Fitting an antibody to a bacteriophage head-tail adaptor

A phenylalanine on a beta strand, with a glutamate two positions before it, marked the site where an antibody Fv was modelled against the bacteriophage head-tail adaptor from Eubacteriales. All structures here were computed, and each edit's effect was judged from a model's rating of the predicted interface, not from measurement.

Target sequence: MDRSEIAVLIGKTYKEDAIGQRIASETKREVFCSIGSISGSEKLEAGRNGITAEYKLSMFQPDYQGEEIVEIAGRRYAVYRTYQARNDTMELYLEVKAGA

Starting Fv: VH: DVQLQESGPSLVKPSQTLSLTCSVTGDSITSRIWSWIRKFPGNRLEYMGYVDTRGSAYYNPSLKSRISITRDTSKNQYYLDLNSVTTEDTATYYCANLLGYYWGQGTLVTVSA VL: DIVLTQSPATLSVTPGNSVSLSCRASQSVDIYLHWYQQKSHESPRLLIKFATQRLSGIPSRFSGSGSGTDFTLSINSVETEDFGMYFCQQLSSRPFTFGGGTKLEIK

Backbone model:
Amino acid sequence: MDRSEIAVLIGKTYKEDAIGQRIASETKREVFCSIGSISGSEKLEAGRNGITAEYKLSMFQPDYQGEEIVEIAGRRYAVYRTYQARNDTMELYLEVKAGA
Amino acid sequence: DVQLQESGPSLVKPSQTLSLTCSVTGDSITSRIWSWIRKFPGNRLEYMGYVDTRGSAYYNPSLKSRISITRDTSKNQYYLDLNSVTTEDTATYYCANLLGYYWGQGTLVTVSA
Amino acid sequence: DIVLTQSPATLSVTPGNSVSLSCRASQSVDIYLHWYQQKSHESPRLLIKFATQRLSGIPSRFSGSGSGTDFTLSINSVETEDFGMYFCQQLSSRPFTFGGGTKLEIK
Repeated sequence: MDRSEIAVLIGKTYKEDAIGQRIASETKREVFCSIGSISGSEKLEAGRNGITAEYKLSMFQPDYQGEEIVEIAGRRYAVYRTYQARNDTMELYLEVKAGA
Repeated sequence: DVQLQESGPSLVKPSQTLSLTCSVTGDSITSRIWSWIRKFPGNRLEYMGYVDTRGSAYYNPSLKSRISITRDTSKNQYYLDLNSVTTEDTATYYCANLLGYYWGQGTLVTVSA
Repeated sequence: DIVLTQSPATLSVTPGNSVSLSCRASQSVDIYLHWYQQKSHESPRLLIKFATQRLSGIPSRFSGSGSGTDFTLSINSVETEDFGMYFCQQLSSRPFTFGGGTKLEIK
């Protein structure tokens, strides 16, 4: 697999402030990946569930930590499903995130 | 916030190994892809290579037999080793993340007898 | 390697006037092109990412356009603080090469 494209996986971490409150902040992890089009059947299936499928992202499966937001070329997408494929590949199926 | 700082010698003799350190603060070194870039006299920039989040490296083919990029996650640092230098390796060396958001201040390394 | 050709090499301008800087790629880089400013004795500063996306904190007089092989950085109403070197970088194919730069100087 050619993983020559770059994506940013967006996660969350929690820290305590000076008064002990838990405050969420974003974590950003850069990964190499392959970006592909969504198949027609996948678009139809996602559309039945109200999802506008945009991209399929393929990455090295051990690098994925369950992040739900992915940034590609400066734009944010939500992960609406994942699939662990052969050859240590994780596929992330991405929709356009409202308000991103 | 994320900050990068290059360190190492400013003068290296021909045929020796140029070794530089980039110290990273404000983020874990395992969360980004980290590059080495150099600027020659005359304002030409050269992309030298990177180390990725798994510790695997890529090297510009023009430097492949001479370059090594490694990291130490416990020190939150990554390194450049450039073997068998000549005066043509005189340049300002920068560390940066691959996407170019964060750069060190740069360190001038002169290769001279 | 993908070659990025920047033109002109030197651009002399009176503050207040507008300029355009060109970056041309030897093959398509799609939108994977960044623009940097570098002033004397400073490190590069990323101005525009992915051809058109201005970074937070960069003045709105800077804008980027283009895709594929032809890219333009526009500076509307140049200010004295804008003088220095400008570089493009492609992030489409390894090695992630830079252009030769355009020097923006006071006329």

Numbering runs sequentially along each chain, without an antibody scheme. Binder residues are marked VH or VL, and unmarked residues belong to the target.

In the starting model, the target's E30 formed a salt bridge with VH R32, hydrogen-bonded to VH N97 and the backbones of VH S31 and VH I33, and lay against VH L99. The ring of F32 was surrounded by VH I33, VH Y50, VH D52, VH L98 and VL R94. Nearby, VH L98 and VH L99 covered I6. Farther out, VH R54 rested on F60 and D63, while CDR-L2 reached the loop containing A73 and G74. Each round was compared with the incumbent, the best design up to that point.

Round 1 combined VH S31D with VL R94Y and was predicted to diminish binding sharply. The CDR-H1 serine had rested against R29, and the CDR-L3 arginine against F32. An aspartate near an arginine and a tyrosine near a phenylalanine both look sensible on paper, yet the model could not place the variant reliably, leaving no new contacts to show which edit was responsible.

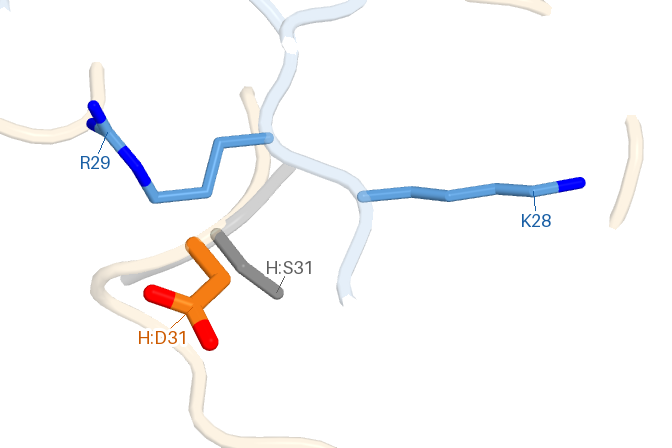
VH S31D beside target K28 and R29, with the old side chain in gray, the new one in orange and the target residues in blue. The close-ups each come from a single predicted structure, whose polar contacts are dashed; the text goes by what most predictions agree on, which may be fewer bonds.

Round 2 tried VH R32G, and the modelled interaction became much weaker. This CDR-H1 arginine had lain along E30 and paired with its negative charge. Glycine supplies neither packing nor charge and also loosens the backbone, any of which might explain why no dependable complex emerged.

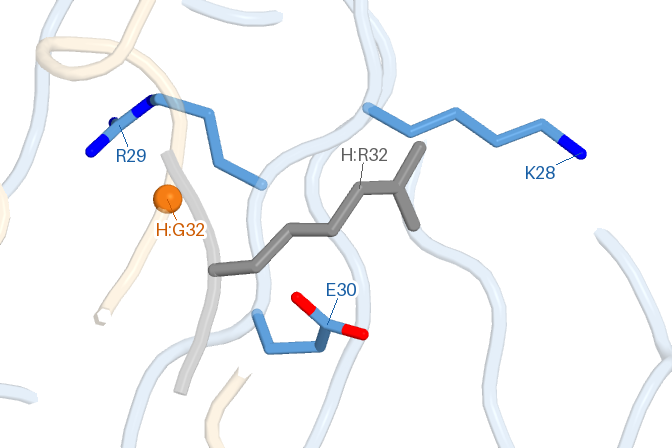
VH R32G with target K28, R29 and E30.

In round 3, VH S31Y and VH L98Y together gave a far poorer predicted binder. Large rings replaced the serine beside R29 and the CDR-H3 leucine against I6 and F32, and the antibody's placement became uncertain. Crowding at VH 98 was a plausible cause, although neither edit was tested alone.

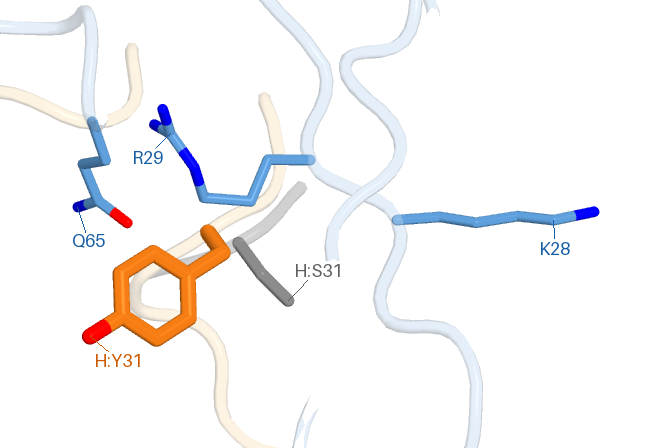
VH S31Y near target K28, R29 and Q65.

Round 4 introduced VH R32A, which underperformed badly in silico. As with glycine, the model found no convincing arrangement. Because alanine does not free the backbone as glycine does, the shared loss of the long, positive side chain at E30 became the likelier explanation. The starting design remained the incumbent.

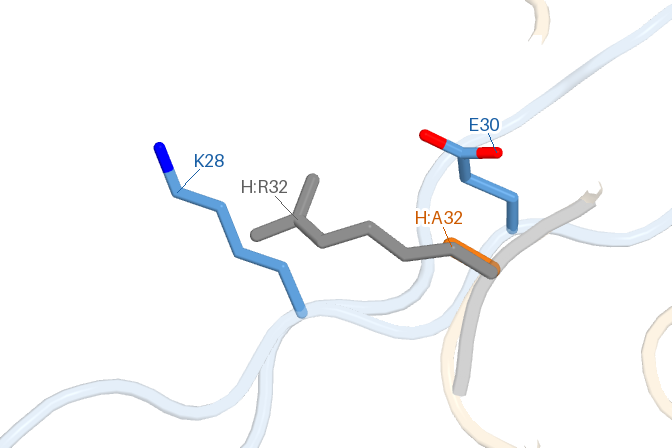
VH R32A near target K28 and E30, with the variant laid onto the earlier design's pose.

Round 5 made the edit VH L98V and was predicted to boost binding greatly. Leucine had touched both I6 and F32, whereas valine kept only I6, and VH I33 gained contact with V31. The shorter, branched side chain may have let CDR-H1 settle closer to the target strand, a reminder that giving up a contact can improve the overall fit. This variant became the incumbent.

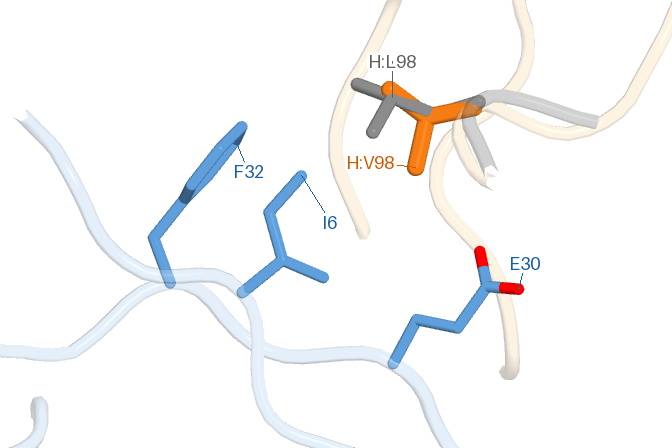
VH L98V with target I6, E30 and F32.

Round 6 paired VH R54Y with VL D30G, leaving the Fv less likely to bind, by the model. In the incumbent, the CDR-H2 arginine lay against F60 and D63 and formed a salt bridge with the latter. Tyrosine preserved the packing but could not pair charges. That loss was the more visible explanation, since VL 30 made no consistent target contact before or after.

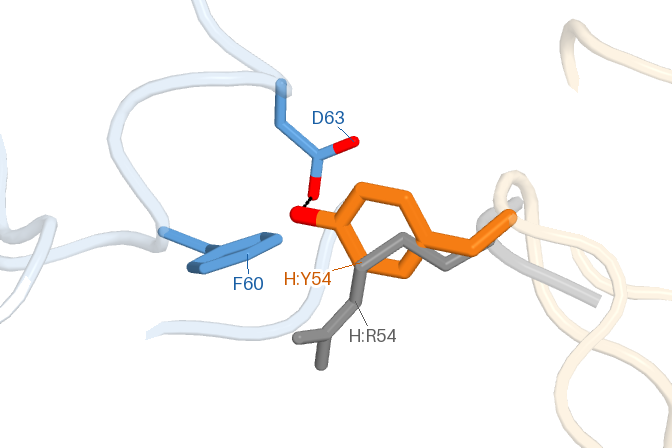
VH R54Y beside target F60 and D63.

With VH I33S and VL I31V in round 7, the modelled interaction weakened drastically. VH I33 had stretched across E30, V31 and F32, while VL I31 only grazed A73. The variant had no trustworthy placement, but the old contacts suggested that a small polar serine could not replace the isoleucine's nonpolar surface.

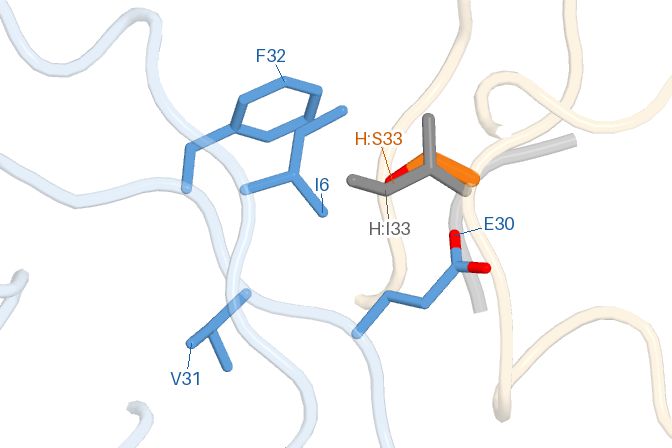
VH I33S with target I6, E30, V31 and F32.

Round 8 brought VH I33V and VH L99T, a pair that underperformed by a wide margin in silico. Valine shortened the side chain lying on the strand, and threonine put a smaller, more polar group where leucine had covered I6 and E30. Either could have loosened the central packing, and the predicted complex was too uncertain to separate them.

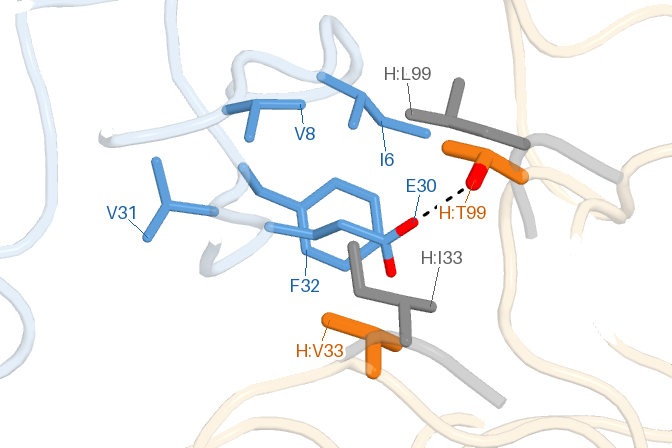
VH I33V and VH L99T among target I6, V8, E30, V31 and F32.

Round 9 tested VH I33L with VL Y32D and yielded a much poorer predicted binder, with no reliable docking. Leucine matches isoleucine in size but branches differently. Meanwhile, the CDR-L1 tyrosine had hydrogen-bonded to E5, which an aspartate might repel. Shape, charge or both could have been at fault.

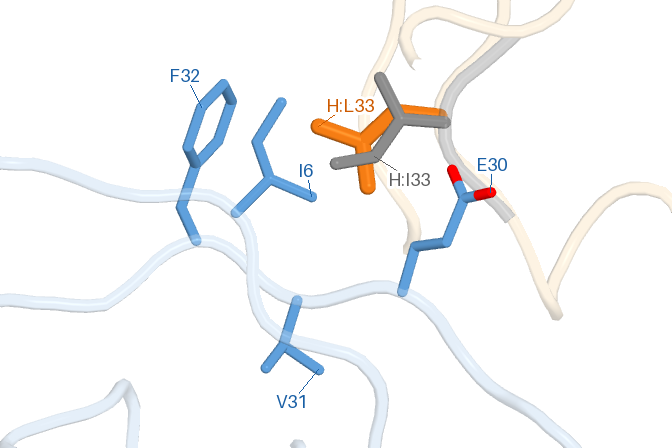
VH I33L against target I6, E30, V31 and F32.

In round 10, VH R32A with VL S92G made binding far less likely, by the model. No credible complex was predicted. The CDR-L3 serine had lacked any lasting target contact, and the alanine edit alone had been damaging in round 4, so losing the arginine at E30 was probably sufficient.

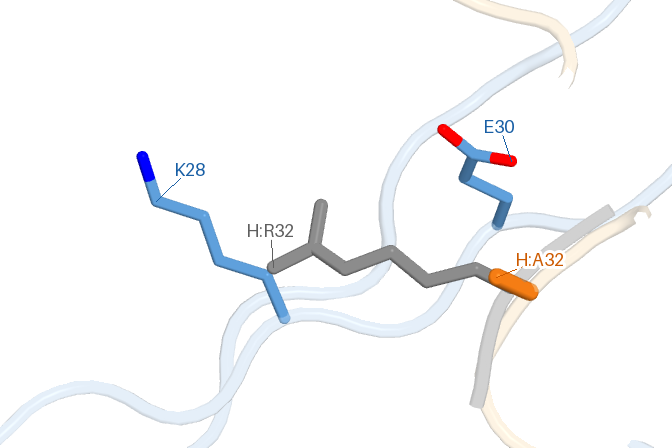
VH R32A beside target K28 and E30.

Round 11 tried VH A57T, and predicted binding stayed about the same. Neither alanine nor threonine at this CDR-H2 position engaged the target consistently, so the added hydroxyl apparently had no partner there. The edit was not kept.

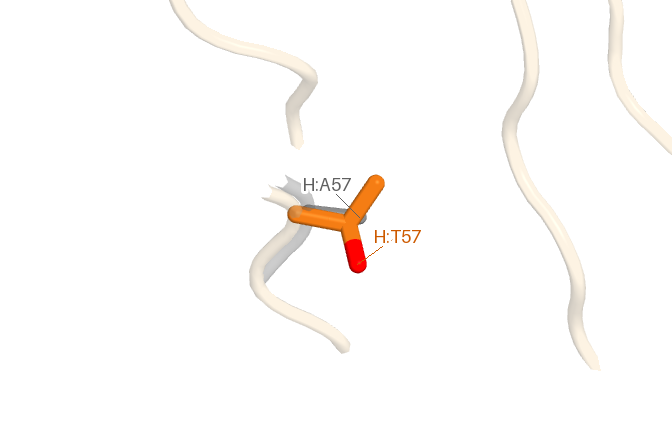
VH A57T, with no target residue close enough to be drawn.

The edit in round 12, VL I31T, performed on a par with the incumbent in silico. Both side chains merely brushed A73. The neighbouring VL Y32 gained packing against that alanine without evident benefit, and the incumbent still carried only VH L98V.

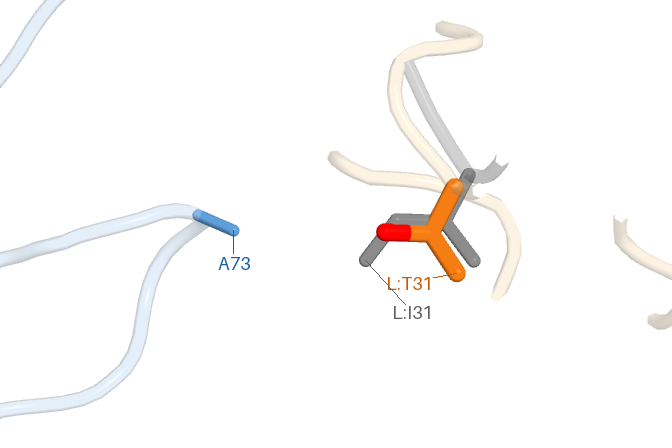
VL I31T near target A73.

Round 13 introduced VH L99P and was predicted to diminish binding severely. Leucine had covered I6 and E30, but proline only skimmed I6. The interface also shifted: VH I33 traded V31 for I6, VH N97 lost its hydrogen bond to E30, and VL F50 left G74. New hydrogen bonds from VH T53 to the E30 backbone and from the VL S92 backbone to S4 did not compensate. Proline's constrained ring may have reshaped CDR-H3 as well as removing packing.

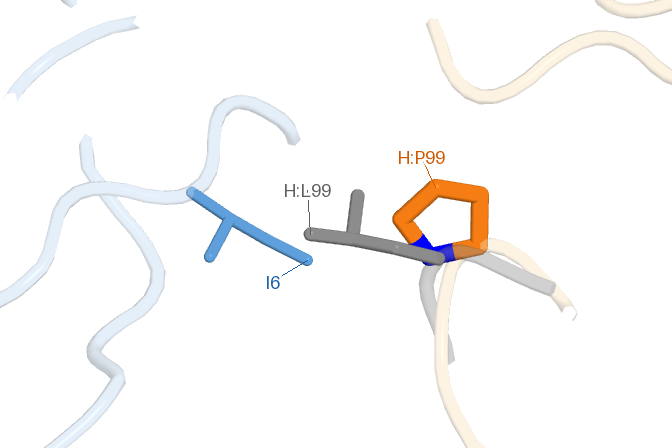
VH L99P near target I6, with the old binder laid onto the new pose.

Round 14 combined VH D27E and VH L99G, and the modelled interaction grew far weaker. Either acid at VH 27 made only glancing contact with K28. Glycine at VH 99, however, gave up I6 and scarcely reached E30, pointing to the missing leucine as the likely cause.

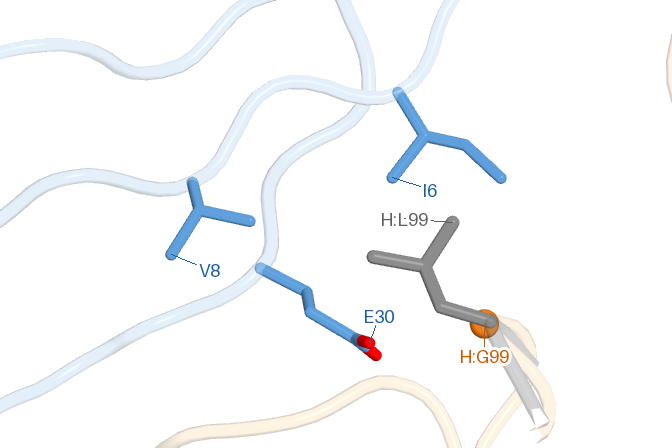
VH L99G with target I6, V8 and E30.

Round 15 joined VH S31F to VH Y50L and outperformed the incumbent in silico. The incumbent's VH S31 offered only a backbone hydrogen bond to E30. Phenylalanine kept that bond and added packing against R29, whose long side chain and flat charged group suit an aromatic ring. Leucine at VH 50 maintained the contact tyrosine had made with F32. The credit could not be divided, and both edits were carried forward.

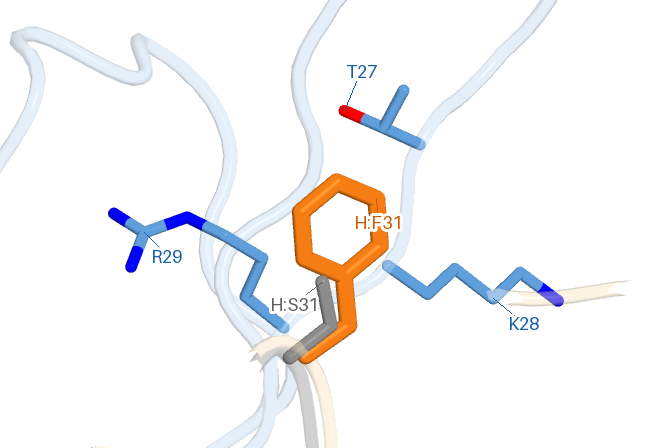
VH S31F beside target T27, K28 and R29.

In round 16, VH F31Y with VH L99N produced a poorer predicted binder. Tyrosine retained the phenylalanine's contacts with R29 and E30, whereas asparagine made only faint contact with I6, V8 and E30. A polar amide seemed an inadequate substitute for leucine on this partly hydrophobic surface, though a cost from the tyrosine could not be excluded. Neither edit was retained.

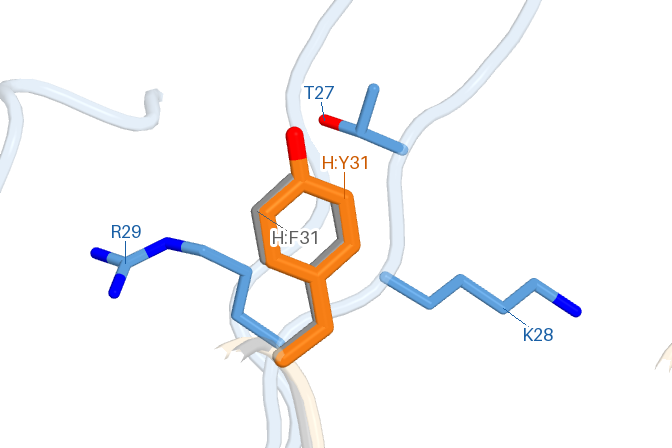
VH F31Y beside target T27, K28 and R29.

Round 17 paired VL Y32H with VL F50W and was predicted to boost binding. The tyrosine had lightly touched E5 and A73, while histidine made no persistent contact. Tryptophan in CDR-L2 lay on A73 but dropped the phenylalanine's contact with G74, and VL F96 gained packing against the target's F32. A small repositioning of VL may have helped, but the contacts at the edited positions did not explain the gain. Both edits were kept.

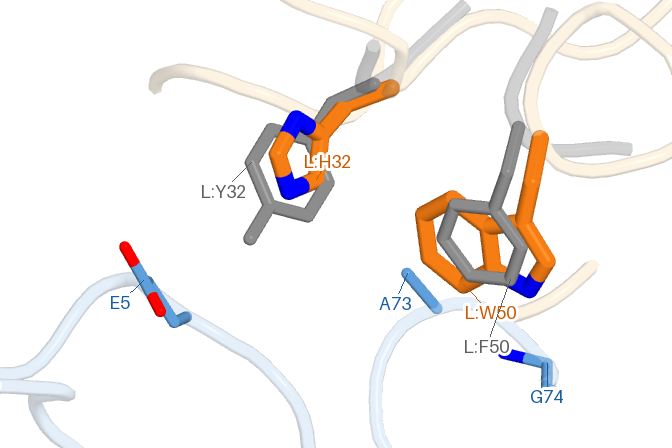
VL F50W and VL Y32H with target E5, A73 and G74.

The best design overall carried VH S31F, VH Y50L, VH L98V, VL Y32H and VL F50W. It was a far better predicted binder than the starting Fv, and its interface was modelled with confidence.

Final Fv: VH: DVQLQESGPSLVKPSQTLSLTCSVTGDSITFRIWSWIRKFPGNRLEYMGLVDTRGSAYYNPSLKSRISITRDTSKNQYYLDLNSVTTEDTATYYCANVLGYYWGQGTLVTVSA VL: DIVLTQSPATLSVTPGNSVSLSCRASQSVDIHLHWYQQKSHESPRLLIKWATQRLSGIPSRFSGSGSGTDFTLSINSVETEDFGMYFCQQLSSRPFTFGGGTKLEIK

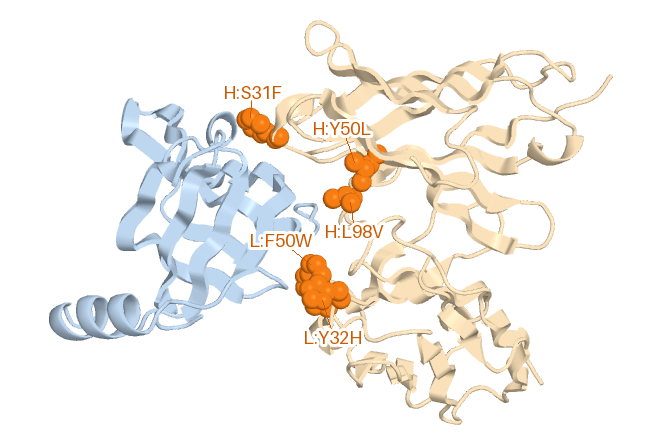
The whole final complex, with the target in pale blue, the binder in pale orange and the side chains that differ from the start as orange spheres.

Against this target, the predictions favored a binder that gripped the strand from R29 to F32 and covered the adjacent I6. At E30, that meant arginine at VH 32 for the salt bridge, supported by hydrogen bonds from VH N97 and the CDR-H1 backbone. The surrounding packing favored nonpolar side chains of particular shapes: isoleucine at VH 33, a compact valine at VH 98 and leucine at VH 99. On the evidence of paired edits, the model also preferred phenylalanine at VH 31 against R29 together with leucine at VH 50 against F32, and tryptophan at VL 50 over A73 together with histidine at VL 32. Arginines remained by the target's other acids, with VH R54 against D63 and VL R94 forming a salt bridge with D2 in the final model.

The predictions argued against removing the VH 32 arginine or putting proline at VH 99. They also disfavored every combination that replaced VH I33, made VH 99 small or polar, enlarged VH 98 to tyrosine, or exchanged VH R54 or VL R94 for tyrosine.